# Editing a minibinder against a thioredoxin-like fold protein

The target is a thioredoxin-like fold domain-containing protein from Bacillota.

Target sequence: MKHVRMMYLKGCPHCKAAFAMVKQLQEAYPELRDIHIETIEEQEHKELADSLDYWYVPTYFVDGEKLLEGVPSVDQIERVLRAAL

Starting binder sequence: GQEEMKEQAKIFDKILQGEATEEDAKRLAELGLIVKSEEEAKEFIAEMQKIVKEEGQEKAKEIMKLYARMAQQ

Predicted starting complex, target first:
């Protein structure tokens, strides 16, 4: 499986929504359950966050490629997860 | 919306690289997310580029992230 990284900010409503969508999708689709998402809080990891090419949270990278940045939808999150298979 | 935020992010990338133009200032003002006039946009760009030169891209990006995220609401 490919490496998935989520950059987020604690307290961000869009980030909370993204976490819930991932949970919903992994509950609905057994093939997505083994995908591990490295979740990085950007204020706890400022050097890493500053080195990455993104402006908005949440942002998802799959094998280093940015696939989603900004307000998420369930369809967009599903595409991220399936890109990691 | 999301399209305007993506356009702003592209302009912010240009600011960090010292590549922003007067057309980018006009567009930033047209988006109206963080500045209300072309004059305010030019001042913002000049200040961020000054920070890049004097304090580094990382500091300027930190400040611009704050602006970008205020507009995301």
């Amino acid at each position: 499986m490919k490496h998935v990284r989520m950059m987020y900010l604690k307290g961000c409503p869009h980030c909370k929504a993204a976490f819930a969508m991932v949970k919903q999708l992994q509950e609905a689709y057994p093939e997505l359950r083994d995908i591990h998402i490295e979740t990085i809080e950007e204020q706890e990891h400022k050097e890493l966050a500053d080195s990455l090419d993104y402006w908005y949270v949440p942002t998802y990278f799959v094998d280093g490629e940015k696939l989603l940045e900004g307000v998420p939808s369930v369809d967009q999150i599903e595409r991220v997860l399936r890109a990691a298979l | 919306g999301q399209e305007e935020m993506k356009e702003q992010a592209k302009i912010f990338d240009k600011i960090l690289q010292g590549e922003a133009t007067e057309e980018d200032a006009k567009r930033l003002a047209e988006l109206g997310l963080i500045v209300k006039s072309e004059e305010e946009a030019k001042e913002f760009i000049a200040e961020m580029q000054k920070i890049v030169k004097e304090e580094g891209q990382e500091k300027a990006k930190e400040i611009m992230k704050l602006y970008a995220r205020m507009a995301q609401q």

All structures and outcomes here are computed from models of the binding interface, not measured.

1. What happens when the starting binder, our first baseline, receives p.Lys61Arg in helix 4? Predicted affinity is about the same, and the baseline stands. Lysine rests against target Trp55 and hydrogen-bonds to the backbone of target Leu52. Arginine keeps the Trp55 contact, bonds instead to the backbone of target Tyr54, touches target Asp50 and forms a salt bridge with target Asp53. The extra contacts bring no clear benefit.

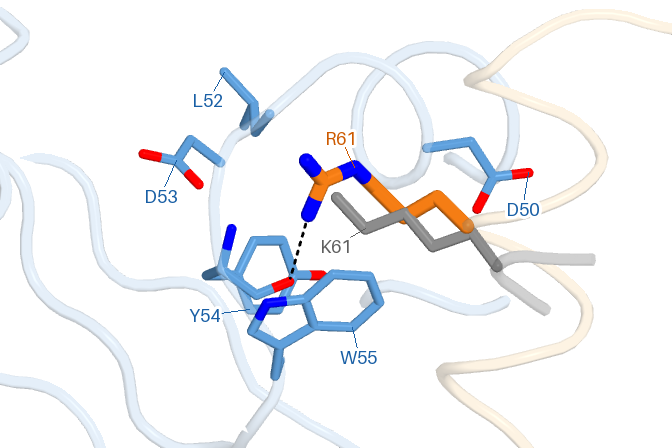
The p.Lys61Arg edit, with the old side chain gray, the new one orange, and target Asp50, Leu52, Asp53, Tyr54 and Trp55 blue. Each close-up shows one of several predicted models, with close polar atoms joined by dashes; the text counts only contacts that most of the models share.

2. How does a charge reversal in helix 4, p.Lys65Asp, fare? It gives lower predicted affinity. Lysine lies against target Trp55, whereas the variant cannot be placed reliably. Aspartate lacks lysine's long hydrocarbon stem and may be a poor neighbor for an aromatic ring.

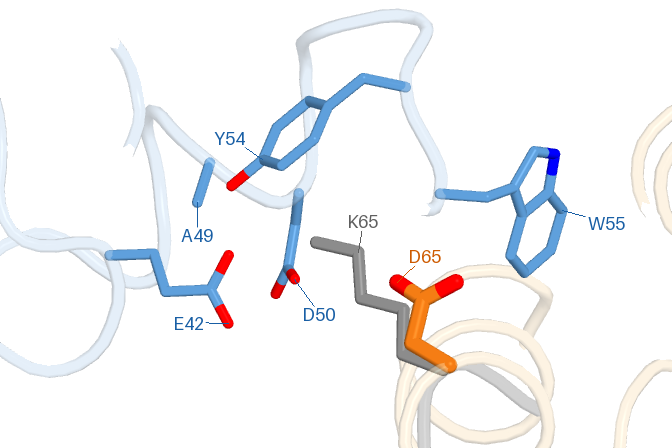
The p.Lys65Asp variant laid onto the baseline pose, near target Glu42, Asp50 and Trp55.

3. And p.Gln2Phe, at the start of helix 1? Predicted affinity is lower, and the binding geometry is uncertain. Glutamine hydrogen-bonds to the backbone of target Val71. A phenyl ring cannot supply that bond, which plausibly explains the loss.

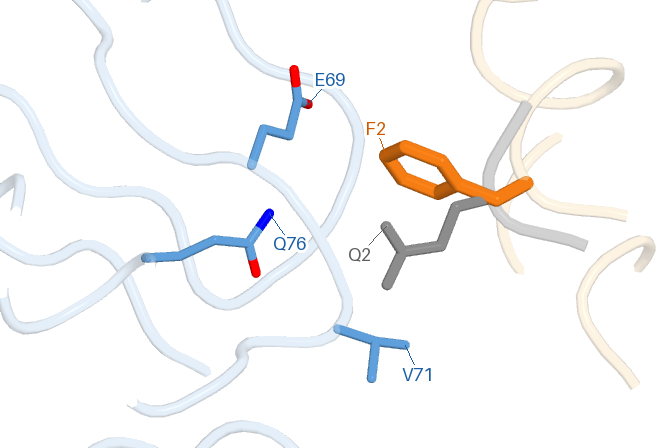
The p.Gln2Phe edit beside target Glu69, Val71 and Gln76.

4. What do you expect from p.Ala9Leu/p.Leu16His, both in helix 1? Together they give lower predicted affinity. Both original side chains press against target Trp55, and the variant has no dependable pose. Leucine might crowd the ring, or polar histidine might cover it poorly, but this round cannot separate the two.

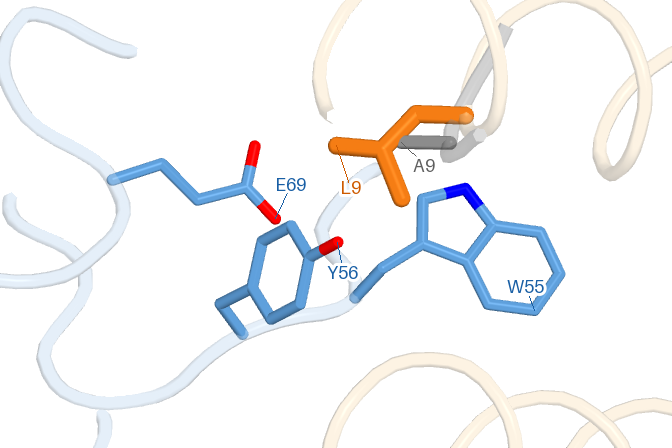
The p.Ala9Leu edit with target Trp55, Tyr56 and Glu69.

5. Which way does p.Gln8Met, also in helix 1, move things? Predicted affinity is higher, and this becomes the baseline. Glutamine hydrogen-bonds to target Tyr56, while methionine only grazes it. Elsewhere, binder Lys61 gains a hydrogen bond to the backbone of target Tyr54, and binder Gln72 loses contact with target His14. These shifts do not clearly explain the gain, but glutamine's hydrogen bond appears dispensable.

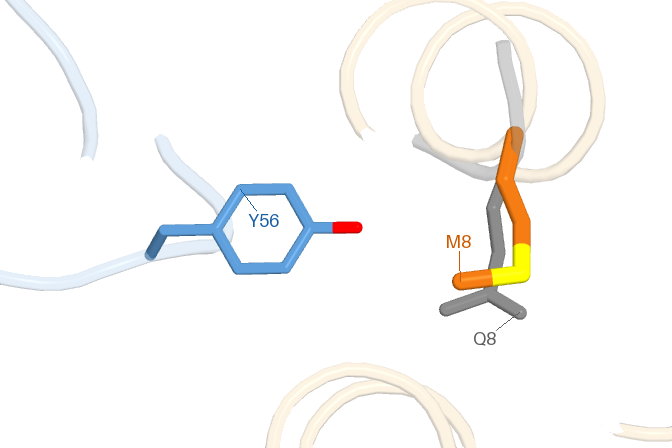
The p.Gln8Met edit next to target Tyr56.

6. What if helix 1 now takes p.Ala9Met/p.Phe12Leu? The result is lower predicted affinity, with no trustworthy placement. In the baseline, alanine and phenylalanine both sit against target Trp55. Added bulk at position 9 and a missing aromatic ring at position 12 could each disturb that fit.

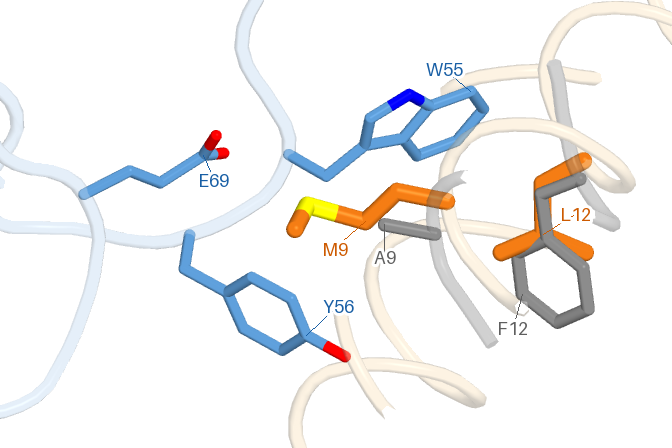
The p.Ala9Met/p.Phe12Leu edits with target Trp55, Tyr56 and Glu69.

7. How about p.Lys61Met/p.Arg69Leu, which makes two charged positions in helix 4 hydrophobic? Predicted affinity is far lower. Binder Lys61 touches target Trp55 and bonds to the backbone of target Leu52 and Tyr54. Binder Arg69 forms a salt bridge with target Glu42 and bonds to the Trp55 backbone. The new pose is unresolved, but neither replacement can provide those polar links, a likely cause of the drop.

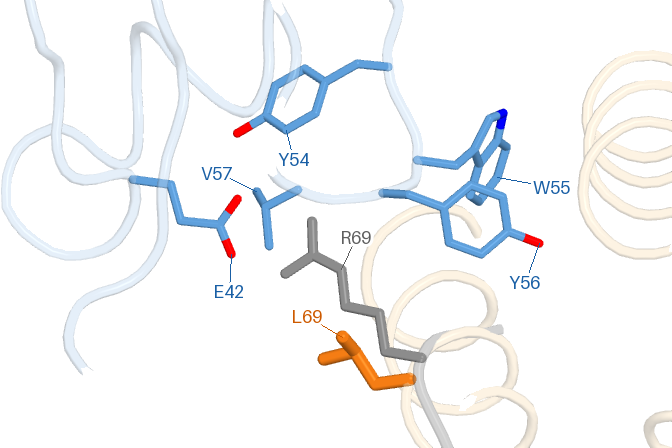
The p.Arg69Leu edit laid onto the baseline pose, near target Glu42, Trp55 and Val57.

8. What comes of p.Ala68Thr/p.Arg69Lys in the same helix? Predicted affinity is much lower, and the model settles on no reliable arrangement. Lysine keeps the charge but may not span target Glu42 and the Trp55 backbone as arginine's forked tip does. Branched, polar threonine may also fit badly where alanine meets target Tyr56.

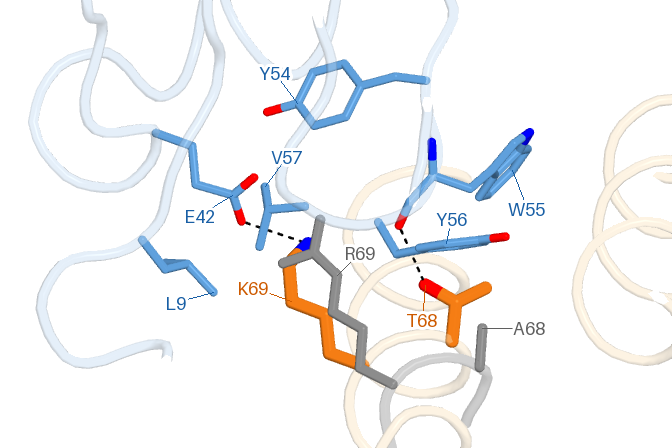
The p.Ala68Thr/p.Arg69Lys edits near target Glu42, Trp55 and Tyr56.

9. Where does p.Lys65Phe/p.Gln72Leu, in helix 4 and the loop after it, leave us? With far lower predicted affinity. In the baseline, lysine leans on target Trp55 and glutamine on target Tyr56. The variant's contacts are too uncertain to explain the result, but placing hydrophobic residues near aromatic rings is no guarantee of improvement.

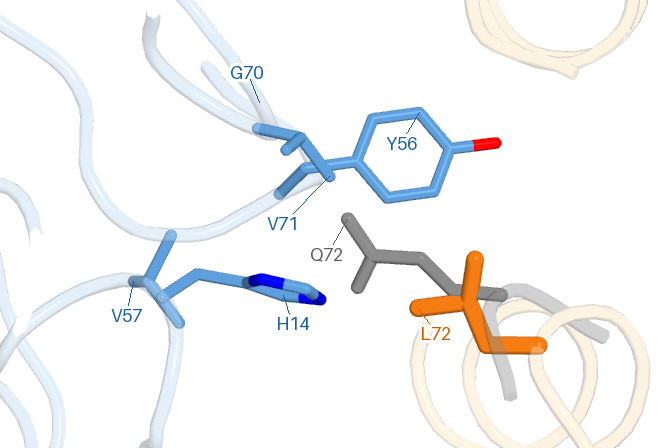
The p.Gln72Leu edit laid onto the baseline pose, near target His14, Tyr56 and Val71.

10. What about the combination p.Lys65Phe/p.Arg69Leu? Predicted affinity is again far lower, without a credible pose. Leucine cannot reproduce arginine's bonds to target Glu42 and Trp55, and rigid phenylalanine may not follow Trp55 as flexible lysine does. Arg69 looks important, though each round that replaces it also carries another edit.

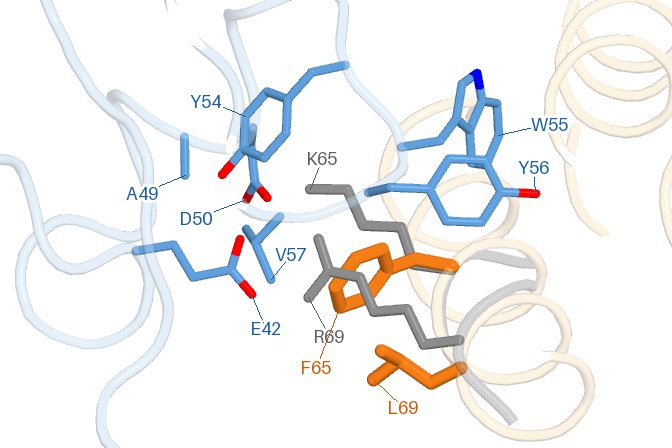
The p.Lys65Phe/p.Arg69Leu variant laid onto the baseline pose, near target Glu42, Asp50 and Trp55.

11. What does p.Ala68Leu in helix 4 do alone? Predicted affinity is higher, and the edit joins the baseline. Alanine touches only target Tyr56, while leucine reaches target Trp55 as well. The larger nonpolar side chain probably fills space beside both rings and shields more of their surface from water.

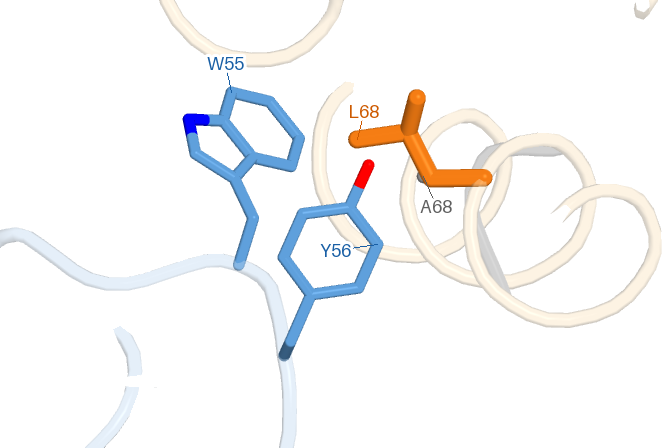
The p.Ala68Leu edit with target Trp55 and Tyr56.

12. How does the binder respond to p.Glu58Lys/p.Glu62Trp, earlier in helix 4? Its predicted affinity is far higher, and both edits carry forward. Binder Glu62 only brushes target Lys46, whereas tryptophan lies across target Glu42, Lys46 and Ala49 and hydrogen-bonds to target Asp50. Position 58 touches Asp50 before and after, but now has the complementary charge. Broader packing and less repulsion from this acidic patch may both contribute.

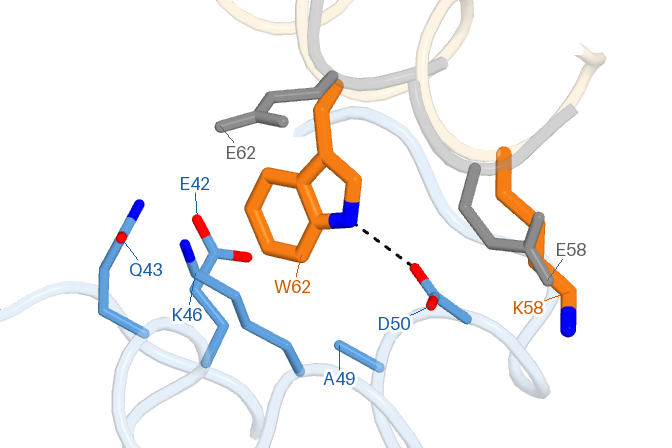
The p.Glu58Lys/p.Glu62Trp edits with target Glu42, Lys46, Ala49 and Asp50.

13. Back in helix 1, what follows from p.Met5Asn/p.Met8Leu? Predicted affinity is higher, making this the baseline. Asparagine, like methionine, rests on target Tyr56 and hydrogen-bonds to it through the binder's backbone. Position 8 still only skims that tyrosine, and binder Gln72 loses a contact with target Val71. The contacts leave this gain unexplained.

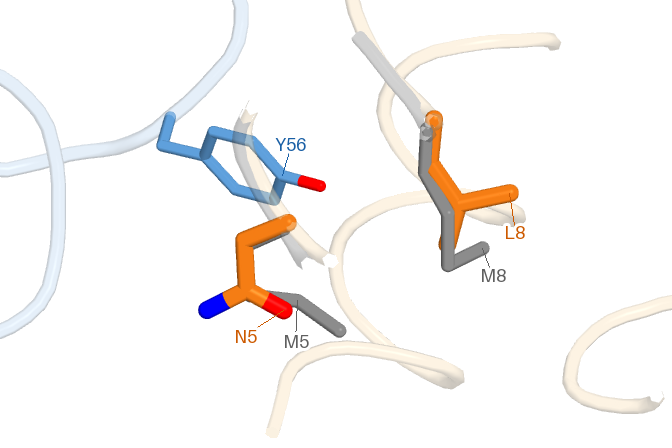
The p.Met5Asn/p.Met8Leu edits beside target Tyr56.

14. What is your guess for p.Phe12Leu/p.Gln72Arg, in helix 1 and the terminal loop? Predicted affinity comes out far lower. Position 12 still meets target Trp55, and position 72 still meets target Tyr56. Binder Trp62, however, loses target Ala49 and trades its hydrogen bond to target Asp50 for simple packing. That shift, or poorer cover of Trp55 by leucine, may outweigh the polar contacts gained by binder Lys61 and Lys65.

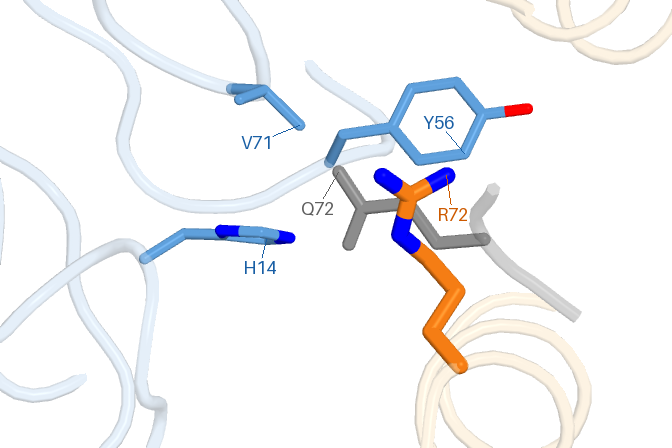
The p.Gln72Arg edit, with the old binder laid onto the new pose, near target His14, Tyr56 and Val71.

15. And p.Asn5Leu/p.Lys65Arg, spanning helices 1 and 4? Much lower predicted affinity results. Leucine preserves the contacts with target Tyr56. Arginine keeps target Trp55 and adds target Ala49, Asp50 and Tyr54, including a salt bridge to Asp50. Meanwhile binder Trp62 loses its packing against target Glu42 and Ala49. Arginine may compete with tryptophan for this patch, although the edit at position 5 could also matter.

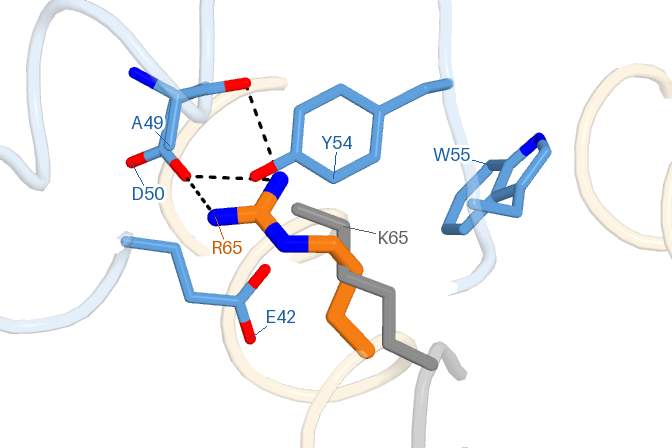
The p.Lys65Arg edit with target Glu42, Ala49, Asp50, Tyr54 and Trp55.

16. What happens with p.Asn5Lys/p.Lys58Glu in the same helices? Predicted affinity is far lower. Both positions keep their partners, target Tyr56 and Asp50, but glutamate returns a negative charge to the aspartate's vicinity. Binder Gln2 loses its bond to target Val71, and binder Trp62 shifts from target Glu42 and Ala49 toward Asp50. Repulsion is a plausible cause, though not an isolated one, and a new salt bridge from binder Lys65 to Glu42 does not compensate.

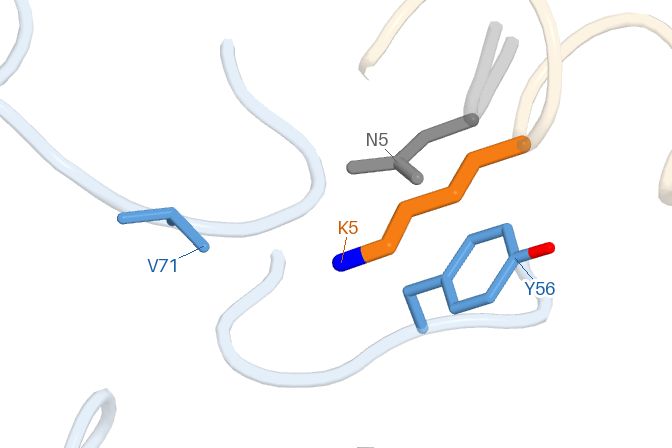
The p.Asn5Lys edit near target Tyr56 and Val71.

17. How does p.Gln2Leu/p.Leu16Phe in helix 1 compare with the baseline? Its predicted affinity is lower. Glutamine hydrogen-bonds to target Gln76 and the backbone of target Val71, while leucine merely rests against Val71. Phenylalanine keeps the contact with target Trp55. Binder Lys65 gains packing against target Tyr54, but binder Lys61 loses its bond there. The missing hydrogen bonds may account for the decline.

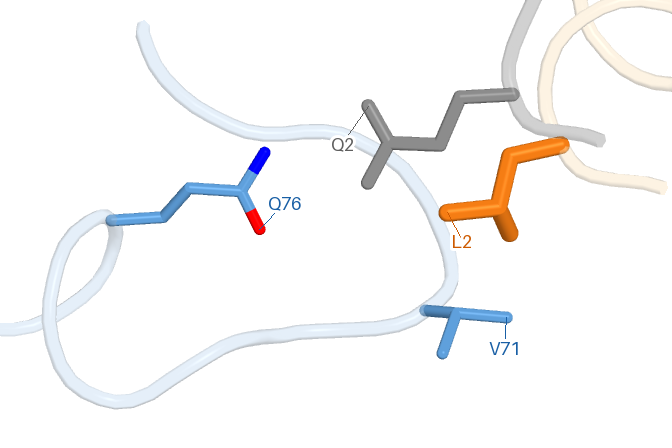
The p.Gln2Leu edit beside target Val71 and Gln76.

The best design is the baseline from round 13, with far higher predicted affinity than the start. Relative to the starting binder, it carries p.Met5Asn/p.Gln8Leu/p.Glu58Lys/p.Glu62Trp/p.Ala68Leu.

Final binder sequence: GQEENKELAKIFDKILQGEATEEDAKRLAELGLIVKSEEEAKEFIAEMQKIVKEEGQKKAKWIMKLYLRMAQQ

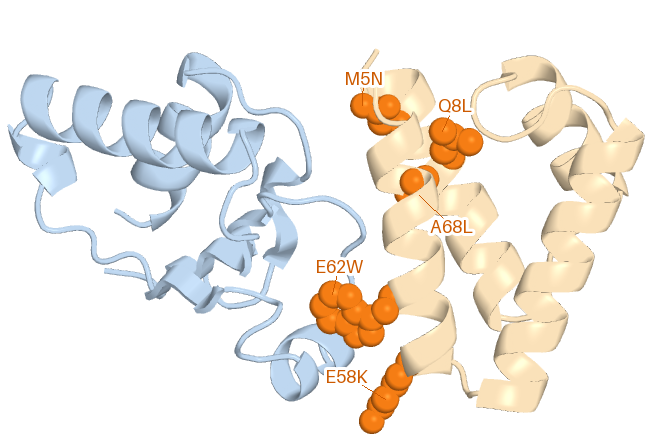
The whole final complex, with the target pale blue, the binder pale orange, and side chains that differ from the start as orange spheres.

So what does this target want from a binder? The predictions favor close packing around its Trp55 and Tyr56. Binder Ala9, Phe12, Leu16, Met64, Lys61 and Lys65 surround the tryptophan, with a small residue apparently preferred at 9 and an aromatic one at 12. Leucine at 68 reaches both rings, and binder Asn5 and Gln72 flank the tyrosine. Position 8 does well with a nonpolar side chain.

Around this core, the predictions favor glutamine at binder position 2 for hydrogen bonds to target Val71 and Gln76, and arginine at 69 to link target Glu42 with the Trp55 backbone. Opposite the acidic patch around target Asp50, they favor lysine at 58 together with tryptophan at 62. They argue against acidic residues facing that patch, hydrophobic replacements for the polar anchors, and extra contacts gained at the expense of binder Trp62. Many of these preferences come from paired edits, so they are firmer for the combinations than for any single residue.